Designing a minibinder against the Obg domain of GTPase Obg

The target is the Obg domain of GTPase Obg from Clostridium perfringens.

Target sequence: MFIDTAKIFVKSGDGGHGSVSFRREKYVPLGGPDGGDGGKGGDVTFVVDPGMTTLLDFKYKRKFVAGRGQDGQGSKCYGRDGENLTIKVPMGTIIRDVETNKVMADLSHRDDTYTICRGGKGGKGNCKFCTPTRQAPTFAEPGMPGEERWVALELKLL

Starting binder sequence: QLAIEFKLKDKKEQSDAYYQIWYALKSLGLLDELKIMLQIQIKKDGDFYYVYVMRKDVDPNDVPQQ

Predicted structure:
């Protein structure tokens, strides 16, 4: 039995930051809060490609990073979610976390998928922090960082 | 007190400082596990950008604006 292996770095996208923004209205020195939320960072997902038979491409491209969520903006404009990243692997690929040496997934079937890193949550804009006694919050929630891992891809060859 | 304040000159520095603080606190076990002890909030006041670090049980609305 021959085993083909590759080591790659995967990172999901960071969430975008929530916005601190205030409406600008005629004859009002400081309008109410209107900061929008940041978008979610993109996920990294492994997908079986039945037409793929080797891990050769992973010996040359070893860094996979999904898109960052965009920051929120004024006028309650939500930031766009980051672009998801799909990594195609051969049928029969085992995914192992390098740091822990644990098997994360065994992608043995045509329709198998596995999300290895989830994108970070977007942060809430300042308008989400209003109370009856504080109607103009000057702060917002930052976006959560994504996840990152070194993984070993292992493919059994007969 | 209620929060530790970091004052930054622009949005890029604010974001960079936030990530540095987040990763530092995570490596010390202060952000995750069953005991989420701290939170990080961002603020803008006038021409300046801020990062605040506070206990998780603090309501960000209770942190002084001045």
């Amino acid at each position: 039995m021959f085993i083909d292996t590759a080591k790659i770095f995967v990172k999901s996208g960071d969430g975008g930051h929530g916005s601190v923004s205030f409406r600008r209205e005629k004859y009002v020195p400081l309008g109410g809060p209107d900061g929008g939320d940041g978008g979610k960072g993109g996920d990294v997902t492994f997908v079986v490609d039945p037409g793929m038979t080797t891990l050769l491409d992973f010996k040359y491209k070893r860094k996979f990073v999904a898109g960052r969520g965009q920051d929120g903006q004024g006028s309650k404009c939500y930031g766009r979610d980051g672009e998801n990243l799909t990594i195609k692997v051969p049928m029969g690929t085992i995914i192992r976390d390098v740091e822990t040496n644990k098997v994360m997934a065994d992608l043995s079937h045509r329709d198998d998928t596995y999300t290895i890193c989830r994108g970070g949550k977007g942060g809430k804009g300042n308008c989400k922090f209003c109370t009856p006694t504080r109607q103009a919050p000057t702060f917002a929630e930052p976006g959560m960082p994504g996840e990152e891992r070194w993984v070993a891809l292992e493919l059994k060859l007969l | 007190q209620l929060a530790i304040e970091f004052k930054l000159k622009d949005k890029k520095e604010q974001s960079d400082a936030y990530y540095q603080i987040w990763y530092a606190l995570k490596s010390l076990g202060l952000l995750d596990e069953l005991k989420i002890m701290l939170q990080i909030q961002i603020k803008k006041d006038g021409d300046f950008y801020y990062v605040y670090v506070m206990r998780k049980d603090v309501d960000p609305n209770d942190v002084p604006q001045q």

Every structure and outcome here is computed, and none comes from a measurement.

How does S15→N/Y19→L/K43→R compare with the starting binder, the first reference? Predicted binding is about the same, so the reference stays. In the binder's first helix, N15 keeps serine's hydrogen bond to target H17, while the smaller L19 still meets target P145 but no longer reaches D14 or H17. Binder loop residue R43 adds target F139 to its contact with T138, and binder D62 gains a salt bridge with target R134. These changes may offset one another.

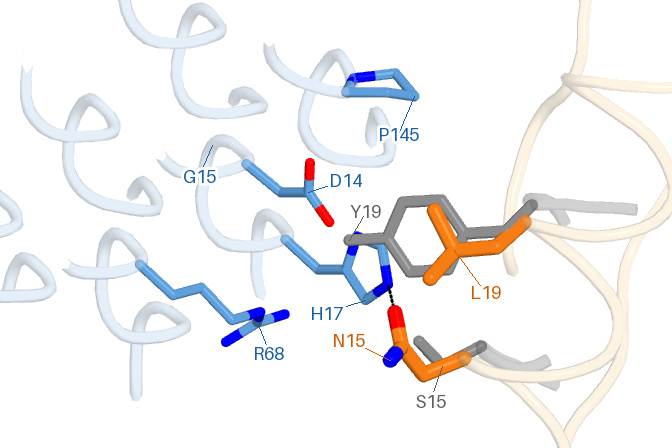
Y19→L and S15→N near target D14, H17 and P145, with old side chains gray, new ones orange and target residues blue. These views use one predicted model apiece and draw its polar contacts as dashes; some don't hold up in repeat predictions, and the text doesn't count them.

What does W22→Y/Q41→R/I42→P do? It causes a large predicted loss. In the reference, binder W22 in the first helix covers target M144 and P145, and binder Q41 in the second strand only grazes the target. Binder loop residue I42 lies against target H17, A140, E141 and P142, with a backbone hydrogen bond to A140. The edited binder cannot be placed reliably, so there are no new contacts to show which edit matters.

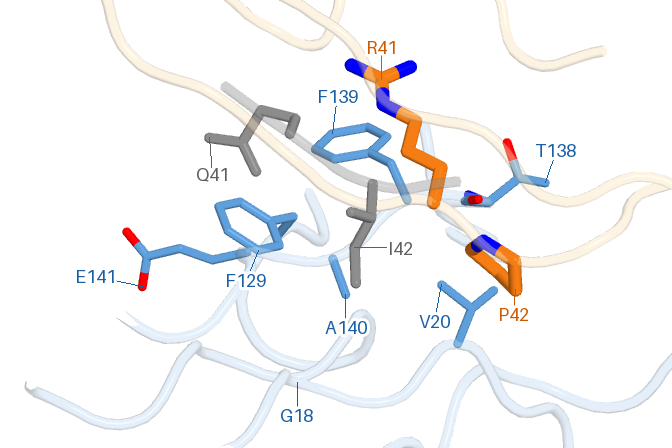
I42→P and Q41→R, laid onto the reference pose, near target T138, F139, A140 and E141.

How does W22→Y/I42→P fare? This design is also a much poorer predicted binder, again with no dependable placement, so the loss does not require Q41→R. Tyrosine offers target M144 and P145 less nonpolar surface than tryptophan, and proline restricts the backbone and cannot donate a hydrogen bond. Either edit, or their combination, could be responsible.

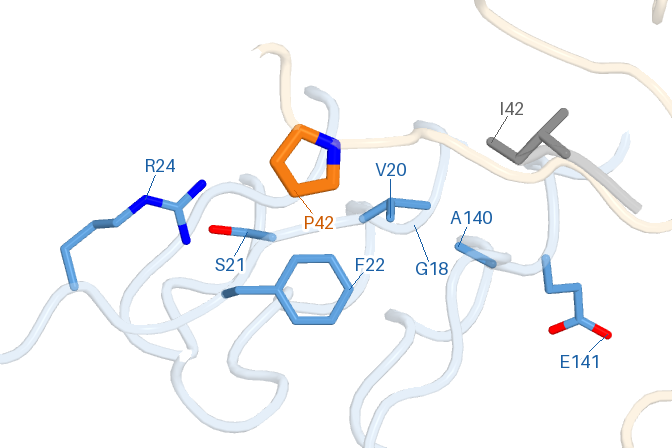
I42→P, laid onto the reference pose, near target V20, F22, A140 and E141.

What follows from Y19→H/N61→L/Q65→A? The result is a predicted loss. Binder H19 hydrogen bonds to target D14 and stays against P145, but leaves H17. In the loop near the binder's C terminus, L61 keeps asparagine's contact with target R134 while exchanging F139 for P137. Binder position 65 has no consistent partner before or after. Giving up target F139 may contribute, though no edit is isolated.

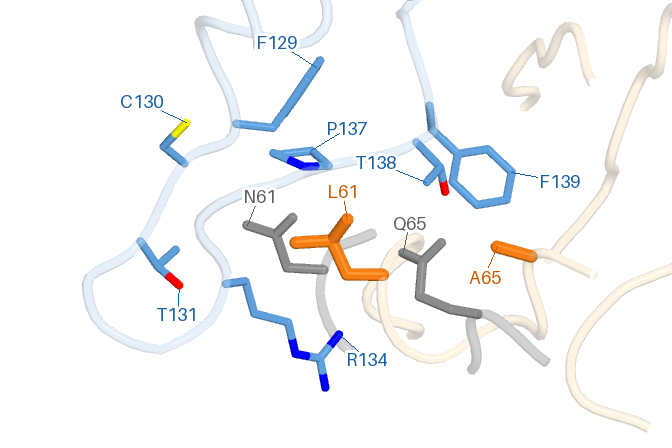
N61→L and Q65→A near target R134, P137, T138 and F139.

What is the effect of L25→M, in the first helix? It makes a better predicted binder, which becomes the reference. Neither leucine nor the more flexible, unbranched methionine keeps in touch with the target, so the contacts do not explain the gain.

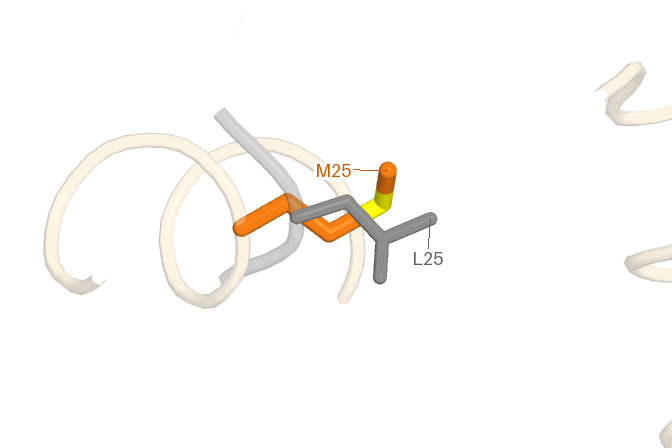
L25→M, with no target residue close enough to be drawn.

How does the loop edit P60→V turn out? It brings a predicted loss. Binder V60 touches target F139 just as proline does, but neighbouring binder N61 loses its contact with that ring. Proline's constrained backbone may hold the loop in a shape that presents both residues to target F139, which a similarly sized nonpolar side chain would not ensure.

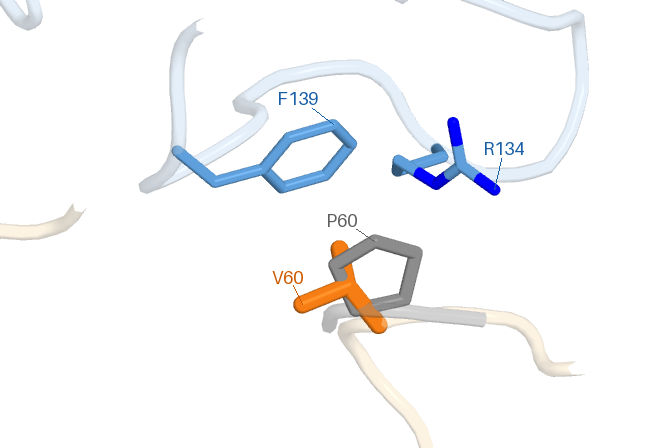
P60→V beside target R134 and F139.

What happens with the loop edits I42→H/D59→Y? The design is a poorer predicted binder. Binder H42 gives up isoleucine's contacts with target H17 and A140 through P142, and its backbone bonds to target T138 instead of A140. Uncharged binder Y59 loses aspartate's salt bridge with target R134 and finds no lasting partner. Binder D62 picks up a bridge to that arginine, but binder N61 leaves target F139. The cost could arise in either loop.

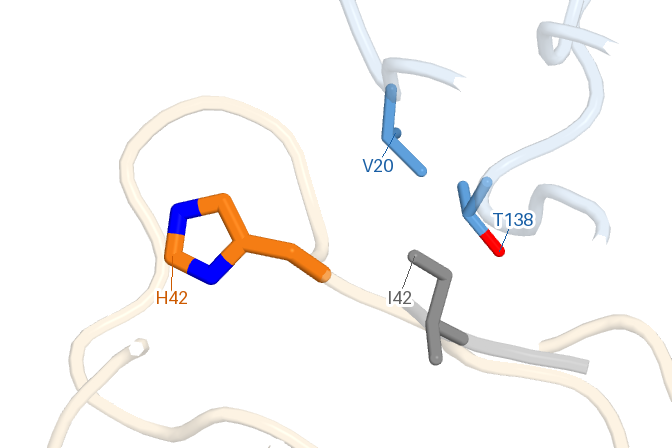
I42→H near target V20 and T138, with the old binder laid onto the new pose.

Where does Y19→F/I42→P stand against the reference? It gives a predicted gain, and both edits are carried forward. Binder F19 retains tyrosine's contacts with target D14, H17 and P145, suggesting that they do not need the hydroxyl. The binder also shifts on the target. Its P42 rests against target F22, away from isoleucine's partners, and its M37 now reaches target F129, F139 and E141. Binder Q41 and K43 leave target F139, and binder K11 loses its salt bridge with target D71.

Setting proline and methionine against aromatic rings plausibly outweighs those losses, although neither edit can take sole credit. Since proline is acceptable here, suspicion for the earlier large losses moves toward W22→Y, alone or paired with it.

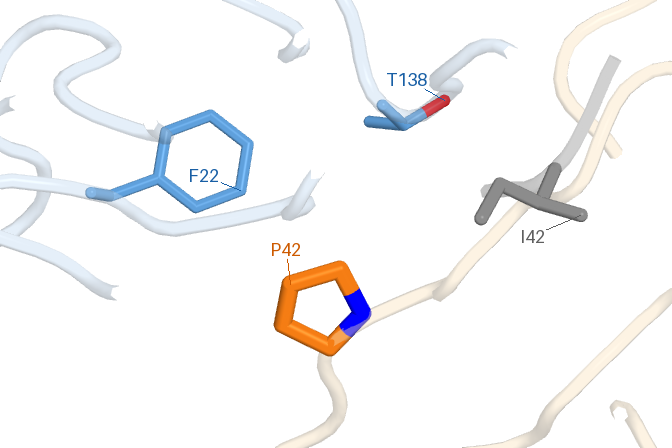
I42→P near target F22 and T138, with the old binder laid onto the new pose.

What comes of I40→V/F48→E/Q65→M? This is a better predicted binder and the new reference. In the second strand, binder V40 preserves isoleucine's contact with target V20 and its backbone hydrogen bond to T138. Binder position 48, in the third strand, has no regular target partner in either form. Binder M65 trades glutamine's hydrogen bonds to target R134 and T138 for contact with F139, which binder Q39 leaves. The salt bridge from binder K11 to target D71 returns. Methionine suits an aromatic surface, but the gain belongs to the edits as a group.

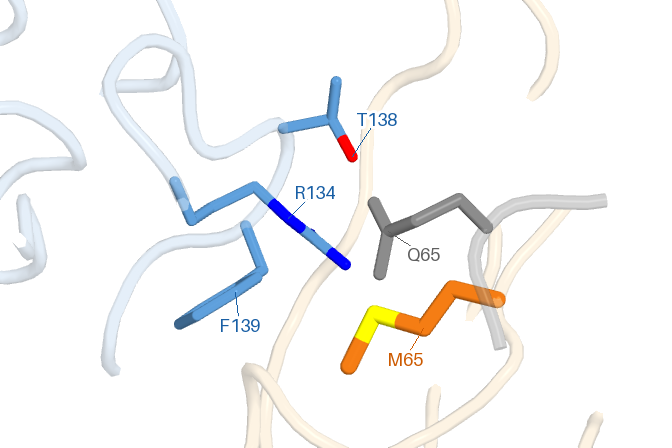
Q65→M beside target R134, T138 and F139.

How does Y18→L/F19→Y/M65→E compare? A predicted loss results. In the first helix, binder L18 still meets target H17 and P142 but loses tyrosine's contact with G143, including the hydrogen bond to its backbone. Binder Y19 drops target D14, and binder W22 drops target M144. Binder E65 leaves target F139 to binder Q39, forming a salt bridge with target R134 and a hydrogen bond to T138. These new polar links apparently do not make up for what is surrendered.

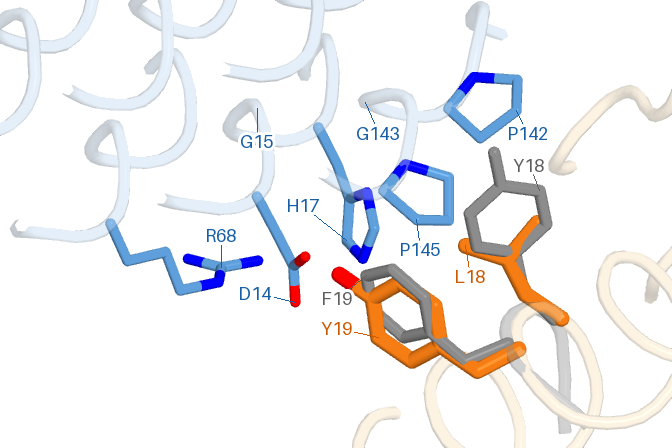
Y18→L and F19→Y near target D14, H17, P142, G143 and P145.

What does I36→W/M65→N change? It produces a much poorer predicted binder, with no trustworthy position on the target. In the reference, binder I36 in the second strand only brushes target P142, and binder M65 lies against target F139. Tryptophan may be too bulky for its site, and the short, polar asparagine may cover the ring poorly, but these possibilities cannot be separated.

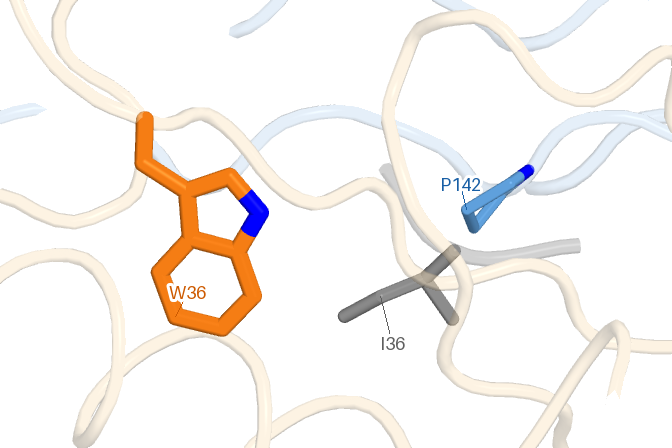
I36→W, laid onto the reference pose, beside target P142.

What is the outcome of I36→E/Q41→K/N61→E? The predicted loss is large, and the bound arrangement is uncertain. Binder I36 and Q41 make only glancing contact in the reference, with target P142 and T138 respectively. Binder N61 does much more: it hydrogen bonds to the backbone of target F129, bonds through its own backbone to R134, and nestles against R134 and F139. A longer, charged glutamate might disrupt that fit. Replacing binder I36 is also suspect, as the previous design does so too.

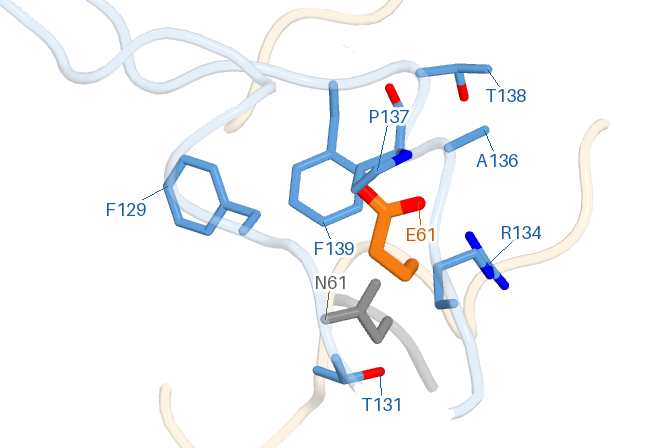
N61→E, laid onto the reference pose, near target F129, R134 and F139.

How does P60→D perform? It is a poorer predicted binder. Binder D60 touches target F129 in place of F139, and binder N61 loses both its hydrogen bond to the target F129 backbone and its contact with F139. Binder Q39 and V63 move against target F139 without rescuing the design. Valine and aspartate both unsettle the neighbouring asparagine, supporting the idea that proline organises this loop.

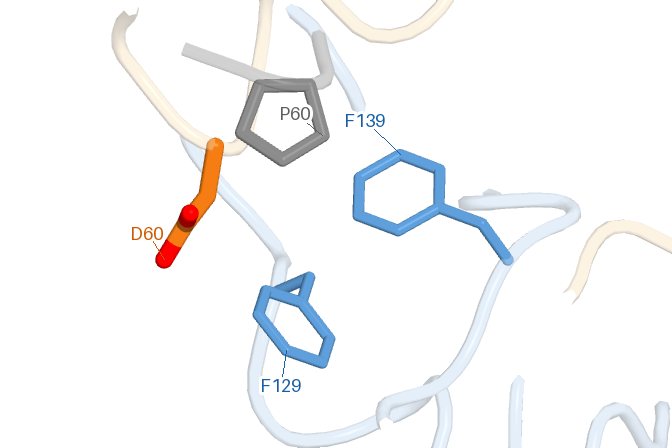
P60→D beside target F129 and F139.

What does L38→F, in the second strand, do? Predicted binding is essentially unchanged, and the reference keeps leucine. Either side chain sits against target H17 and P142, and the backbone hydrogen bond to target A140 persists. Binder Y18 gains contact with target P145. The site seems to accept a larger nonpolar group without rewarding it.

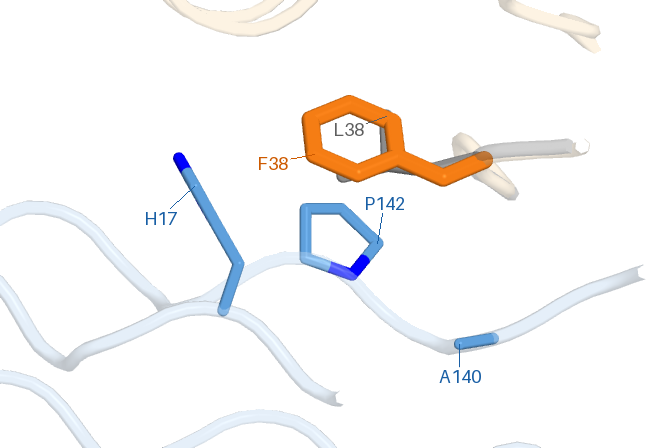
L38→F beside target H17, A140 and P142.

How does F19→H fare on its own? It comes out about level in predicted binding, so phenylalanine stays. Binder H19 replaces the ring's close fit against target D14, H17 and P145 with a hydrogen bond to D14, apparently an even trade. This hints that the loss with Y19→H/N61→L/Q65→A comes from its other edits, though that design starts from a different reference.

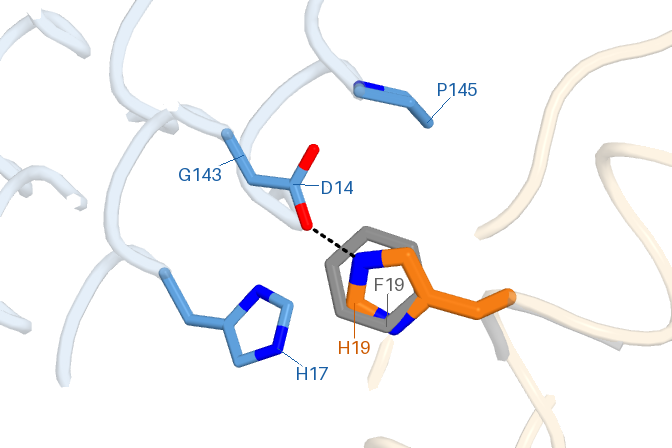
F19→H near target D14, H17 and P145.

What results from Y18→R/L38→F? The pair gives a predicted loss. Binder R18 keeps the hydrogen bond to the target G143 backbone and touches P142 and P145, but both it and binder F19 lose target H17. Binder F38 keeps leucine's contacts, and new links from binder M37 to target A140 and binder N61 to target R134 do not compensate. Because L38→F alone is neutral, Y18→R is the likely cause. The hydrogen bond seems insufficient without tyrosine's ring against target H17.

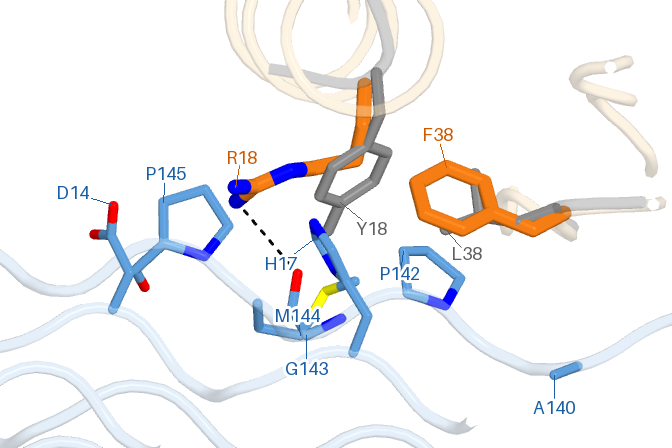
Y18→R and L38→F near target H17, A140, P142, G143 and P145.

What is the effect of P42→D? There is no clear predicted gain or loss, and the reference stands. Binder D42 exchanges proline's contact with target F22 for a salt bridge with target R24, while binder Q41 settles against target T138. With aromatic and positively charged target residues both within reach, this position appears able to use either chemistry.

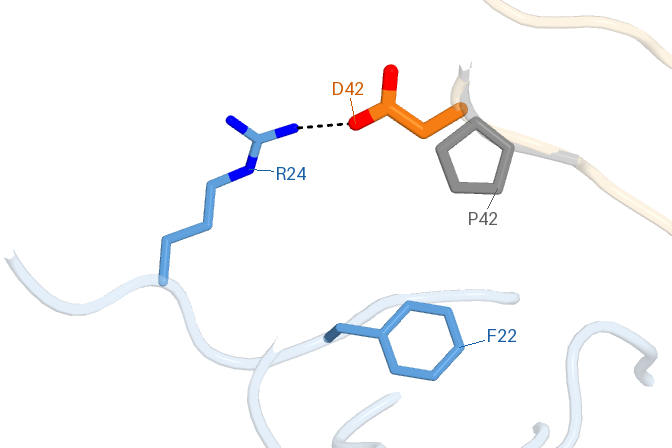
P42→D beside target F22 and R24.

The best design overall is the reference established by I40→V/F48→E/Q65→M. It carries Y19→F/L25→M/I40→V/I42→P/F48→E/Q65→M relative to the start and is a far better predicted binder, with a confidently modelled interface.

Final binder sequence: QLAIEFKLKDKKEQSDAYFQIWYAMKSLGLLDELKIMLQVQPKKDGDEYYVYVMRKDVDPNDVPMQ

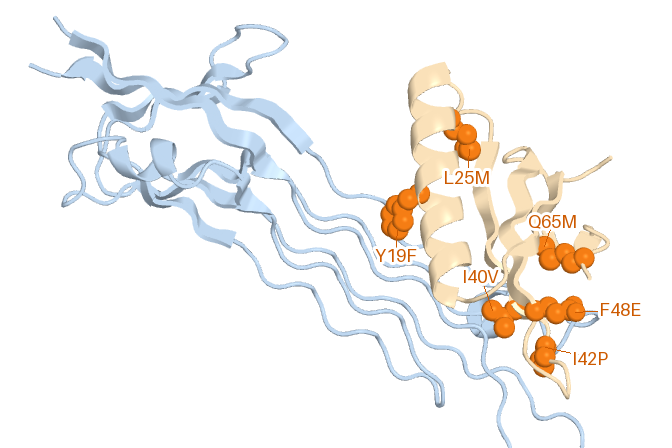
The whole final complex, with the target pale blue, the binder pale orange and side chains that differ from the start as orange spheres.

For this target, the predictions favor an aromatic helix face against target H17 and P142 through P145. Tyrosine is preferred at binder position 18, where it supplies both a ring and a hydrogen bond. Binder W22 seems worth keeping, while position 19 accepts phenylalanine or histidine. Binder K11, S15 and Y23 add contacts with target D71, H17 and P145 respectively, though their individual worth is untested.

Along the binder's second strand, the favored arrangement pairs the backbones of positions 38 and 40 with target A140 and T138. It uses nonpolar side chains: methionine at 37 against target F129 and F139, leucine or phenylalanine at 38, and valine at 40. Binder position 42 can offer proline to target F22 or aspartate to target R24. In the C-terminal loop, the predictions favor binder P60, N61 and M65 around target F139, with the firmest evidence for proline. Binder M25 helps predicted binding for reasons the contacts do not reveal.

The predictions argue against valine or aspartate at binder position 60 and, less directly, arginine at 18. Leucine at 18 and replacements of binder W22, I36 or N61 are also best avoided, although the evidence against them comes only from combined edits.